The target is the 20 kDa chaperonin from Carpediemonas membranifera, annotated as chloroplastic; the sequence used may be a single domain of it.

Target sequence: MPLTTVAGLKPLFNNVLLKKIVESRKVGGVILPDTARTPLQQATVIAAGPGSYNQAGQLIATSVKEDDKVLFSDFAGHKLSVMGDEYIMVRDSDIIAKLP

Starting binder, a helical minibinder of 91 residues: SSKSDEDFYEEQEKVFEELFEEIDEGMSPDEIAKLIKRHFKRFAKKFGLSGTLGELIMFAMDFIDMAAKRGFNEEIANTAAQRFVELMEKS

Predicted complex (target, then binder):
């Protein structure tokens, strides 16, 4: 779901706002290996920044877009819990994979 | 990105600069949330934002990020951001 219309309210640079998919591991049947022990989390992309500029002034665009479902590392980022949902702002580089 | 995206980000940063200049060290999270709400409403009107939950969460998260970069108390900033979203979602 898009957050804005034309002018868009979007994260700065290569930041990506995620809505965590809560309880996917607790509901049973969700397959994450216990042996991994990594804090991998699933989320839906709410908004993605335009990217970051390299030294040549070229935009390196973020790799994800709104409504993508992603797997990300839960080690960093600013979190906000509101109305029973958990949101986190991460960098594009913290996203491990897009999910089907 | 487009030129309108660049104008949007410039205005967003200006809004947060003004917002942080208005925050007094003695302000409660509720008082800060009301400041965030006023600035969001002004910003939203300028850019045609409808105030969807996603827009509220985005603005709140950008506030938290900017607060951290300025060395502002993260717990107070997070609480204020939560209160802002709750204020806007009350009908």
């Amino acid at each position: 779901m898009p957050l804005t219309t034309v002018a868009g309210l979007k994260p700065l640079f290569n930041n990506v706002l995620l809505k965590k998919i809560v309880e996917s591991r607790k509901v049973g049947g969700v397959i994450l290996p216990d042996t991994a022990r990594t804090p991998l989390q699933q989320a839906t992309v709410i908004a993605a920044g335009p990217g970051s500029y390299n030294q040549a002034g070229q935009l390196i665009a973020t790799s994800v877009k709104e409504d993508d479902k992603v797997l990300f590392s839960d080690f960093a980022g600013h979190k906000l819990s509101v109305m029973g949902d958990e949101y986190i702002m991460v960098r594009d580089s913290d996203i491990i994979a897009k999910l089907p | 990105s487009s030129k309108s995206d660049e104008d949007f980000y410039e205005e967003q940063e200006k809004v947060f600069e003004e917002l942080f200049e208005e925050i007094d060290e003695g302000m409660s999270p509720d008082e800060i949330a009301k400041l965030i709400k006023r600035h969001f409403k002004r910003f939203a009107k300028k850019f045609g934002l409808s105030g969807t939950l996603g827009e509220l969460i985005m603005f709140a998260m950008d506030f938290i990020d900017m607060a951290a970069k300025r060395g502002f108390n993260e717990e107070i900033a997070n609480t204020a951001a939560q209160r802002f979203v709750e204020l806007m979602e009350k009908s």

The site takes in the target's N-terminal stretch from Thr5 to Phe13, strand residues such as Leu17, Ile46 and Tyr87, and the run from His78 to Met83. All structures and binding effects here are model predictions and should not be read as experimental findings. Each step changes the template, meaning the best design so far.

## Step 1: Glu55Thr

Binder Glu55, in helix 3, rests against target Leu9. In summary, the predicted direction for binding with Glu55Thr is downward. The variant has no reliable docking position, so there are no new contacts to explain the loss. The starting design remains the template.

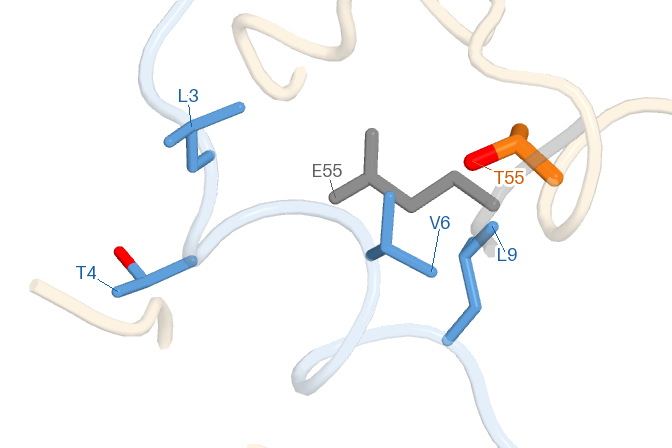
Glu55Thr near target Val6 and Leu9, with the old side chain gray, the new one orange and target residues blue. Only one of the repeated predictions is pictured each time, with dashes for its possible hydrogen bonds; the text follows the consensus of the predictions, so the two can differ.

## Step 2: Ala60Lys

Binder Ala60, in helix 3, grazes target Leu80. The Ala60Lys variant shows poorer predicted binding. The model cannot place it with confidence; perhaps a long, charged side chain fits badly where a methyl group sat beside a leucine. The change is dropped.

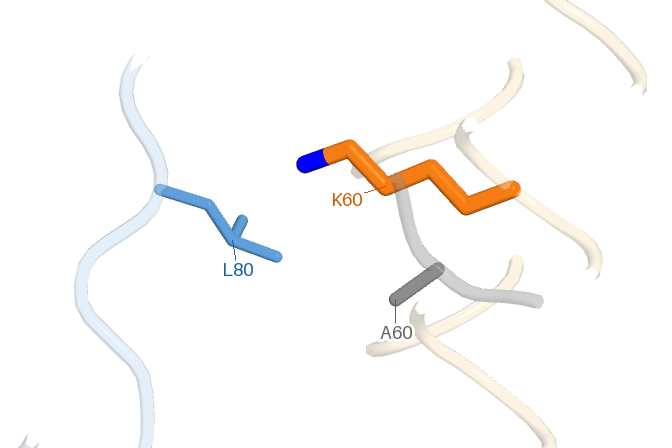
Ala60Lys beside target Leu80.

## Step 3: Ile23Val

Binder Ile23 lies in a loop without lasting target contact. If Ile23Val goes ahead, the template is expected to be roughly matched as a binder. Valine also stays clear of the target, which probably explains the indifference, although binder Tyr9 and Met58 shed some contacts. Ile23 stays.

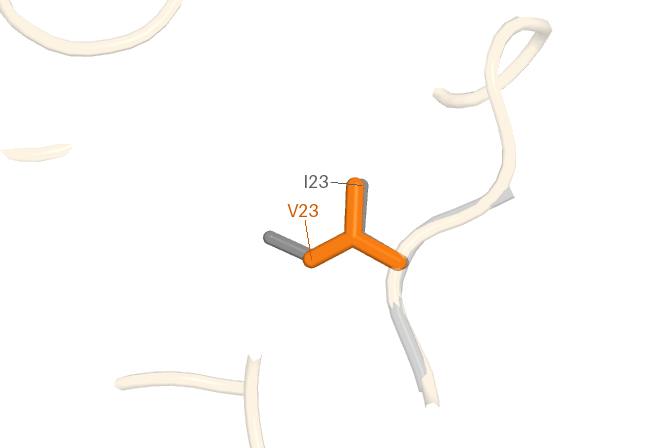
Ile23Val, with the old binder laid onto the new pose and no target residue near enough to draw.

## Step 4: Tyr9Trp + Glu13Lys + Gly54Ile

In binder helix 1, Tyr9 lies against target Lys10, Pro11, Leu12 and Pro50 and hydrogen-bonds to the Pro11 backbone, while Glu13 brushes target Leu12 and Phe13. Binder Gly54, in helix 3, skims target Leu3 and Leu17. On a quick pass, the trio seems to hurt predicted binding. No trustworthy complex emerges. Disturbing the well-connected tyrosine is a plausible cause, but the changes cannot be separated, and none is kept.

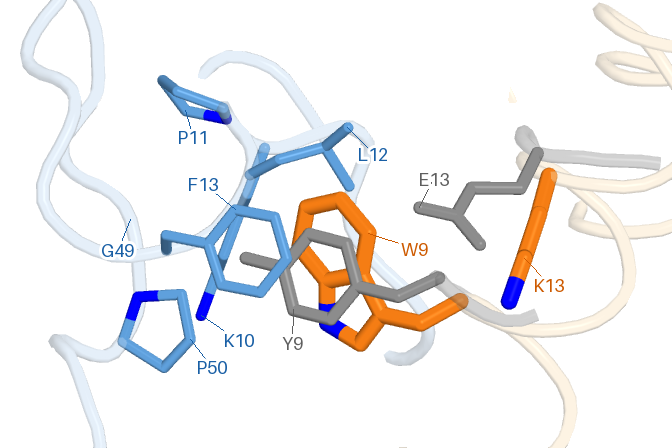
Tyr9Trp and Glu13Lys near target Lys10 to Phe13 and Pro50, with the variant laid onto the earlier design's pose.

## Step 5: Glu55Leu

This change again replaces the binder glutamate next to target Leu9. For Glu55Leu, the computed direction of binding is downward. Pairing leucine with leucine sounds reasonable, yet the docking becomes uncertain and offers no contacts to say why. The template stands.

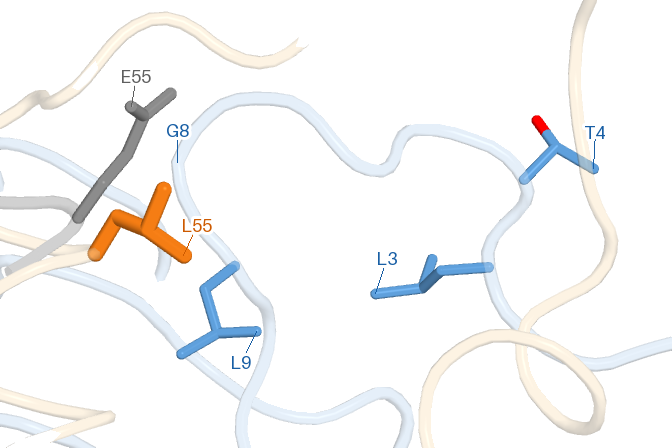
Glu55Leu near target Gly8 and Leu9.

## Step 6: Gly54Arg

Binder Gly54 has no side chain and only skims target Leu3 and Leu17. The Gly54Arg variant shows better predicted binding. Arginine lies along target Ile46, hydrogen-bonds to its backbone and forms a salt bridge with target Glu66, while binder Met58 loses target Ala47. The gain likely comes from a long side chain reaching polar partners that glycine cannot. This becomes the template.

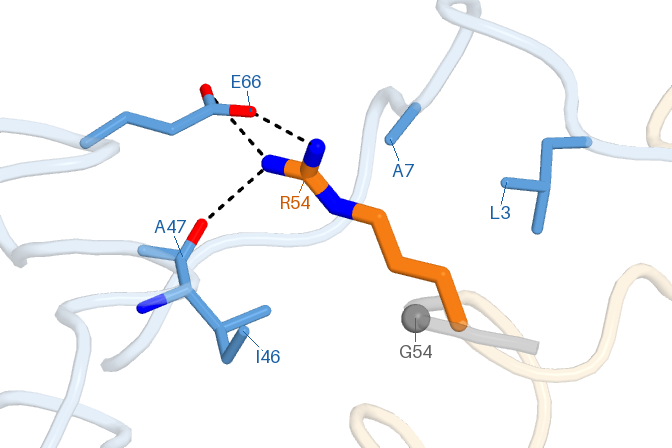
Gly54Arg with target Ile46, Ala47 and Glu66.

## Step 7: Thr52Ser

Binder Thr52, a loop residue, has no persistent contact with the target. With Thr52Ser, the template is predicted to be about equalled. Serine makes no steady contact either, so the missing methyl probably matters little. Binder Met58 regains target Ala47 and binder Met66 meets target Leu12, without evident benefit. Thr52 is retained.

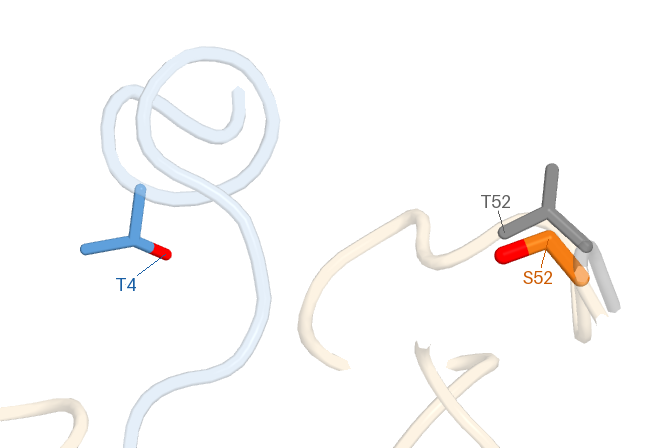
Thr52Ser near target Thr4.

## Step 8: Glu55Asn + Gln82Arg

Binder Glu55 touches target Leu9; binder Gln82, in helix 4, touches target Leu80 and hydrogen-bonds to the Ser81 backbone. At a glance, the pair seems binding-neutral in the model. Asn55 and Arg54 both bond to the backbone of target Leu9. Arg82 moves to target Val82, giving up the glutamine's contacts, and binder Asn78 loses its bond to the target Lys79 backbone. Gains and losses may cancel, and neither change is adopted.

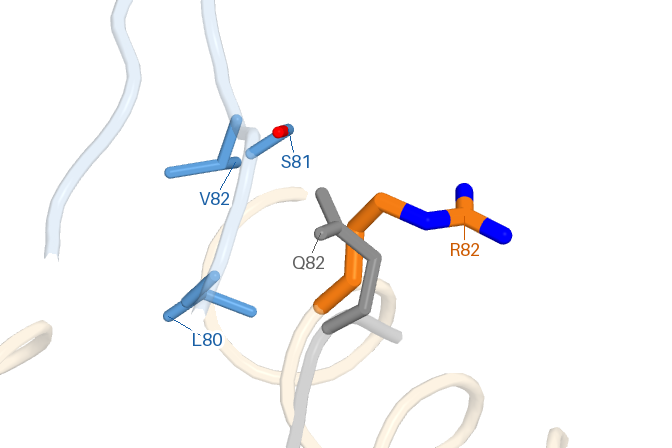
Gln82Arg beside target Leu80, Ser81 and Val82.

## Step 9: Asp62Asn

Binder Asp62, in helix 3, makes only glancing contact with target Lys10, Pro11, Leu12 and Met89. The summary for Asp62Asn is that predicted binding moves upward. Asparagine hydrogen-bonds to the backbone of target Lys10 and Leu12 and nestles against Leu12. Binder Ile57, Met66 and Lys69 also gain target Val82, Leu12 and Phe13, respectively.

An amide can both donate and accept hydrogen bonds, whereas a carboxylate only accepts and is costly to bury. That probably suits asparagine to this exposed backbone. Asn62 joins the template.

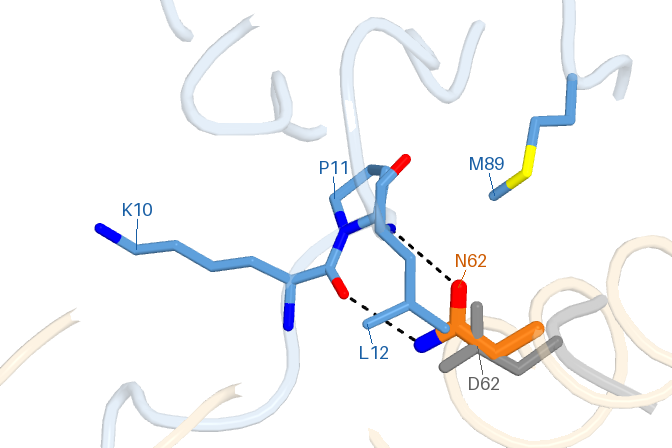
Asp62Asn among target Lys10, Pro11, Leu12 and Met89.

## Step 10: Phe8Ala + Glu89Leu

Binder Phe8, in helix 1, sits against target Gly8, and binder Glu89, in helix 4, just reaches target Met83. The Phe8Ala + Glu89Leu variant shows much better predicted binding. Alanine keeps the Gly8 contact, and leucine settles against Met83. Less bulk may let helix 1 sit more comfortably, and leucine may be a better neighbor for methionine than a charged group is. Neither change is isolated, so both share the credit and enter the template.

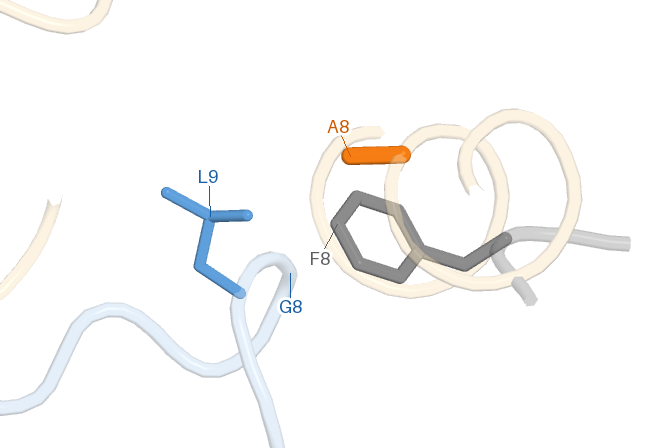
Phe8Ala near target Gly8 and Leu9.

## Step 11: Ile57Leu + Met58Val + Met61Phe

These residues form the hydrophobic face of binder helix 3. Ile57 touches target Leu17, Val82 and Tyr87; Met58 touches Leu9, Lys10, Pro11, Leu17 and Ala47; Met61 touches Leu17, His78, Leu80, Ile88 and Met89. If all three changes go ahead, the template is predicted to be outperformed.

Leu57 now meets target Leu80 and Tyr87, Val58 keeps Leu9 to Pro11, and Phe61 trades His78 for Tyr87. Binder Leu53 gains target Val82, binder Glu74 and Asn78 gain His78, and binder Leu89 leaves Met83. The new shapes probably fit the hydrophobic strand surface better as a set, and all are carried forward.

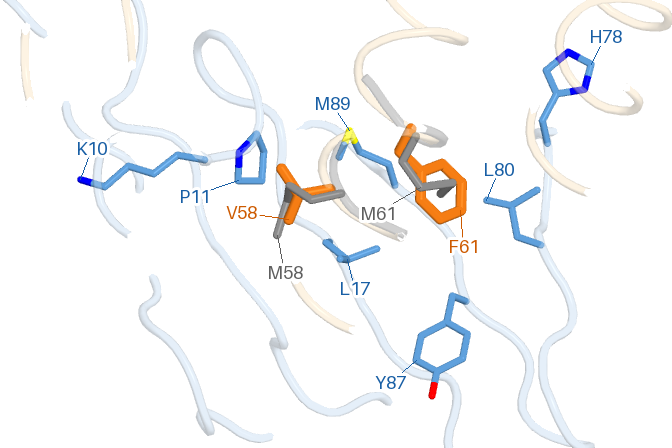
Met61Phe and Met58Val with target Pro11, Leu17, Leu80, Tyr87 and Met89.

## Step 12: Arg54Leu + Ile64Val + Leu89His

Binder Arg54 holds target Ile46 and Glu66, Ile64 in helix 3 leans on target His78, and Leu89 grazes target Val82. A quick pass suggests these changes hurt modelled binding. Leu54 touches target Thr5 and Ile46 but has neither the hydrogen bond nor the salt bridge. Val64 keeps His78 and His89 reaches Met83, while binder Glu74 and Asn78 lose His78. Given step 6, removing arginine is the likeliest cause, though it is not isolated here. The template is unchanged.

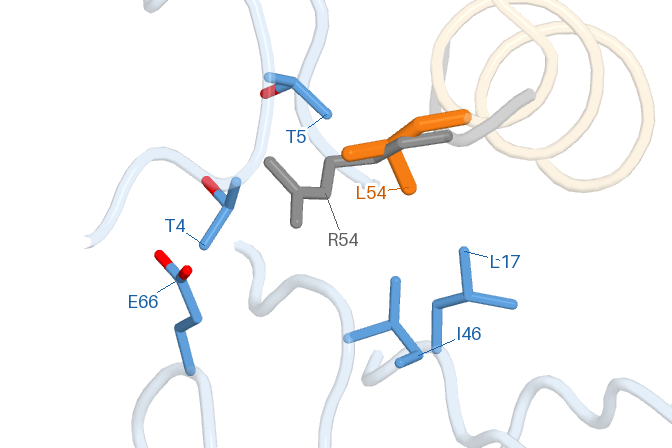
Arg54Leu near target Thr5, Ile46 and Glu66.

## Step 13: Ala8Val + Glu55Asn + Lys69Arg

Binder Ala8 touches target Gly8, and Glu55 touches target Leu9. Binder Lys69, in helix 3, lies on target Phe13 near the like charge of Arg91. In summary, predicted binding moves in neither direction. Val8 only brushes Leu9, while Asn55 and Arg69 keep their predecessors' nonpolar contacts. Binder Arg54 adds a bond to the Leu9 backbone and binder Val85 loses target Val82, perhaps an even trade. Nothing is carried forward.

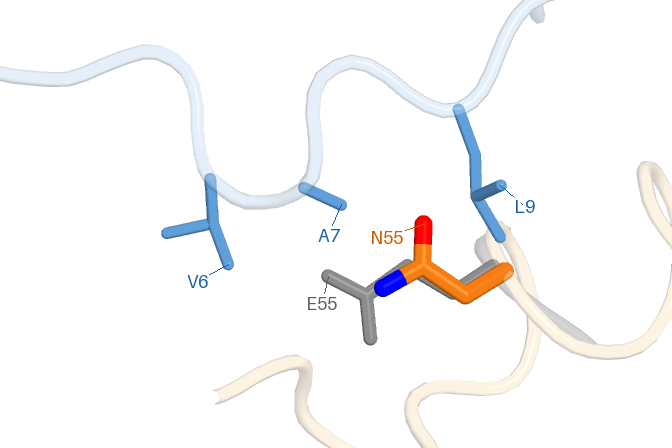
Glu55Asn near target Val6, Ala7 and Leu9.

## Step 14: Asp24Ser + Val58Ile + Asn78Thr

Binder Asp24 is in a loop with no steady target partner, and Val58 covers target Leu9 to Pro11. Asn78, in helix 4, touches target His78 and bonds to the Lys79 backbone. This variant shows essentially unchanged predicted binding. Ser24 remains uninvolved, Ile58 adds target Ala47, and Thr78 hydrogen-bonds to His78 instead of Lys79. The replacements appear to do much the same work, and the template stays.

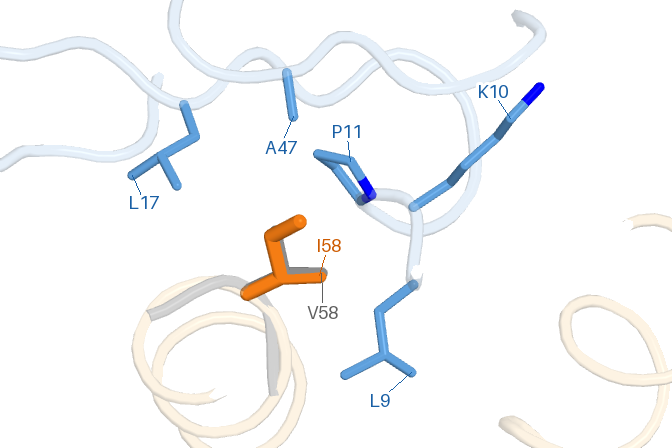
Val58Ile with target Leu9, Lys10, Pro11, Leu17 and Ala47.

## Step 15: Asn78Thr

Here the binder asparagine that touches target His78 and bonds to the Lys79 backbone changes alone. With Asn78Thr in place, the template is expected to be about matched. Threonine only skims target His78 to Leu80, and binder Ile64 takes over from Leu57 on Leu80. The lost hydrogen bond seems dispensable, possibly because water can replace it. Asn78 remains.

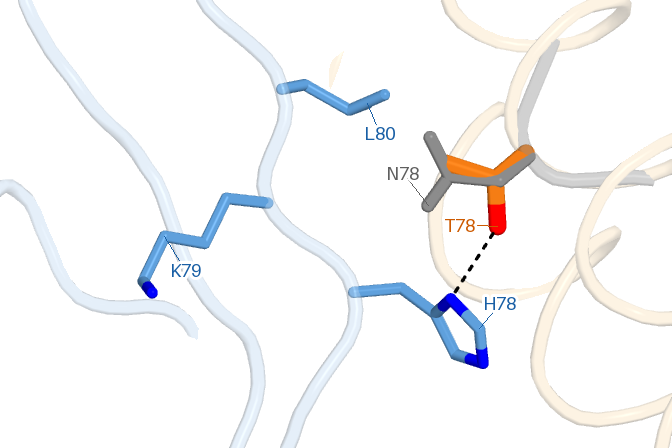
Asn78Thr beside target His78, Lys79 and Leu80.

## Step 16: Phe43Leu + Lys69Arg

Binder Phe43, in helix 2, contacts target Leu9, and Lys69 contacts target Phe13. On a quick pass, the pair seems neutral for predicted binding. The smaller Leu43 hardly reaches Leu9, Arg69 stays on Phe13, and binder Ala8 slips off target Gly8. Other binder residues around Leu9 may make the ring unnecessary. Both changes are set aside.

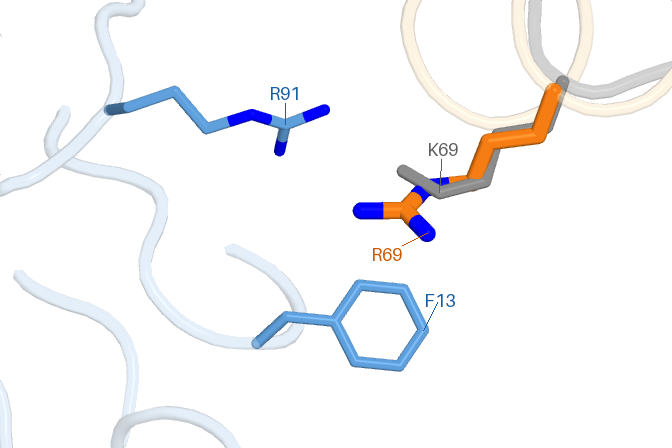
Lys69Arg near target Phe13 and Arg91.

## Step 17: Ala8Thr + Glu55Leu + Met66Ile

Binder Ala8, Glu55 and Met66 (helix 3) touch target Gly8, Leu9 and Leu12, respectively. The computed direction for binding with this set is flat. Thr8 bonds to the Gly8 backbone, Leu55 and Ile66 keep the same partners, and binder Arg54 shifts its backbone bond from target Ile46 to Leu9. Glu55Leu was unfavorable in step 5, so the improved interface or the accompanying changes may cushion it. The template holds.

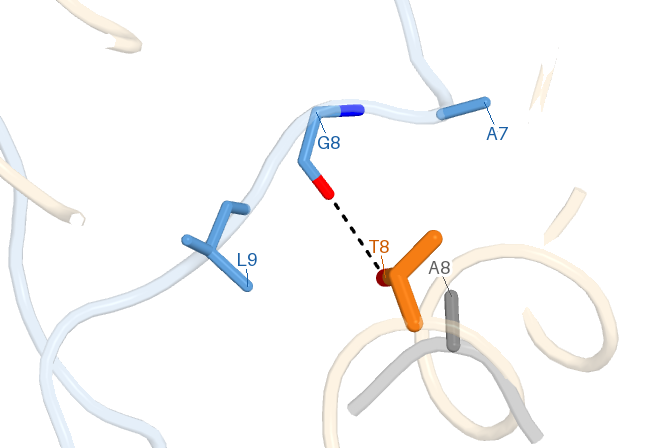
Ala8Thr near target Ala7, Gly8 and Leu9.

## Step 18: Lys69Met

Binder Lys69 rests on target Phe13, close to the positive Arg91. The Lys69Met variant shows about the same predicted binding. Methionine keeps the Phe13 contact without the charge, and binder Leu57 loses target Leu80. Any repulsion from Arg91 is probably weak. Lys69 stays.

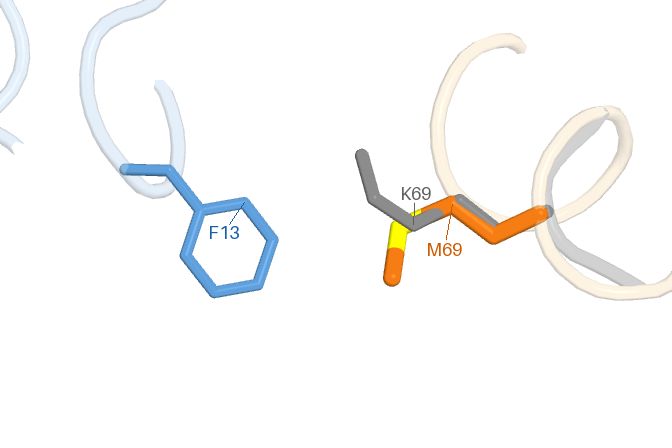
Lys69Met beside target Phe13.

## The resulting design

The best design is the template from step 11, carrying Phe8Ala + Gly54Arg + Ile57Leu + Met58Val + Met61Phe + Asp62Asn + Glu89Leu. It is predicted to bind far better than the start, with a confidently modelled interface.

Final sequence: SSKSDEDAYEEQEKVFEELFEEIDEGMSPDEIAKLIKRHFKRFAKKFGLSGTLRELLVFAFNFIDMAAKRGFNEEIANTAAQRFVELMLKS

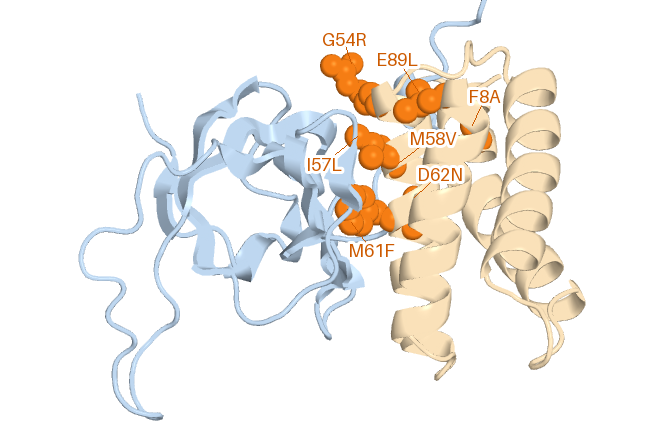
The final complex, with the target pale blue, the binder pale orange and side chains that differ from the start as orange spheres.

## What this target wants

The predictions favor a hydrophobic face on binder helix 3: leucine at 57 and phenylalanine at 61 over the target surface formed by Leu17, Leu80 and Tyr87, and valine or isoleucine at 58 against Leu9 to Pro11. Around it they favor specific polar partners, with Arg54 reaching target Ile46 and Glu66, and a neutral amide at 62 bonding to the Lys10 and Leu12 backbone. Binder Tyr9 lies along the same target stretch throughout.

The largest predicted gain pairs a small residue at binder position 8 with leucine at 89, although the latter's Met83 contact does not last. Binder positions 23, 52, 69 and 78 tolerate the substitutions tried.

The predictions disfavor lysine at binder position 60 and a return to aspartate at 62. Aliphatic residues at 54 and tryptophan at 9 appear only in combinations predicted to bind worse, so they warrant caution. Replacing Glu55 brings no predicted gain in any variant, and threonine or leucine there unsettles the starting complex.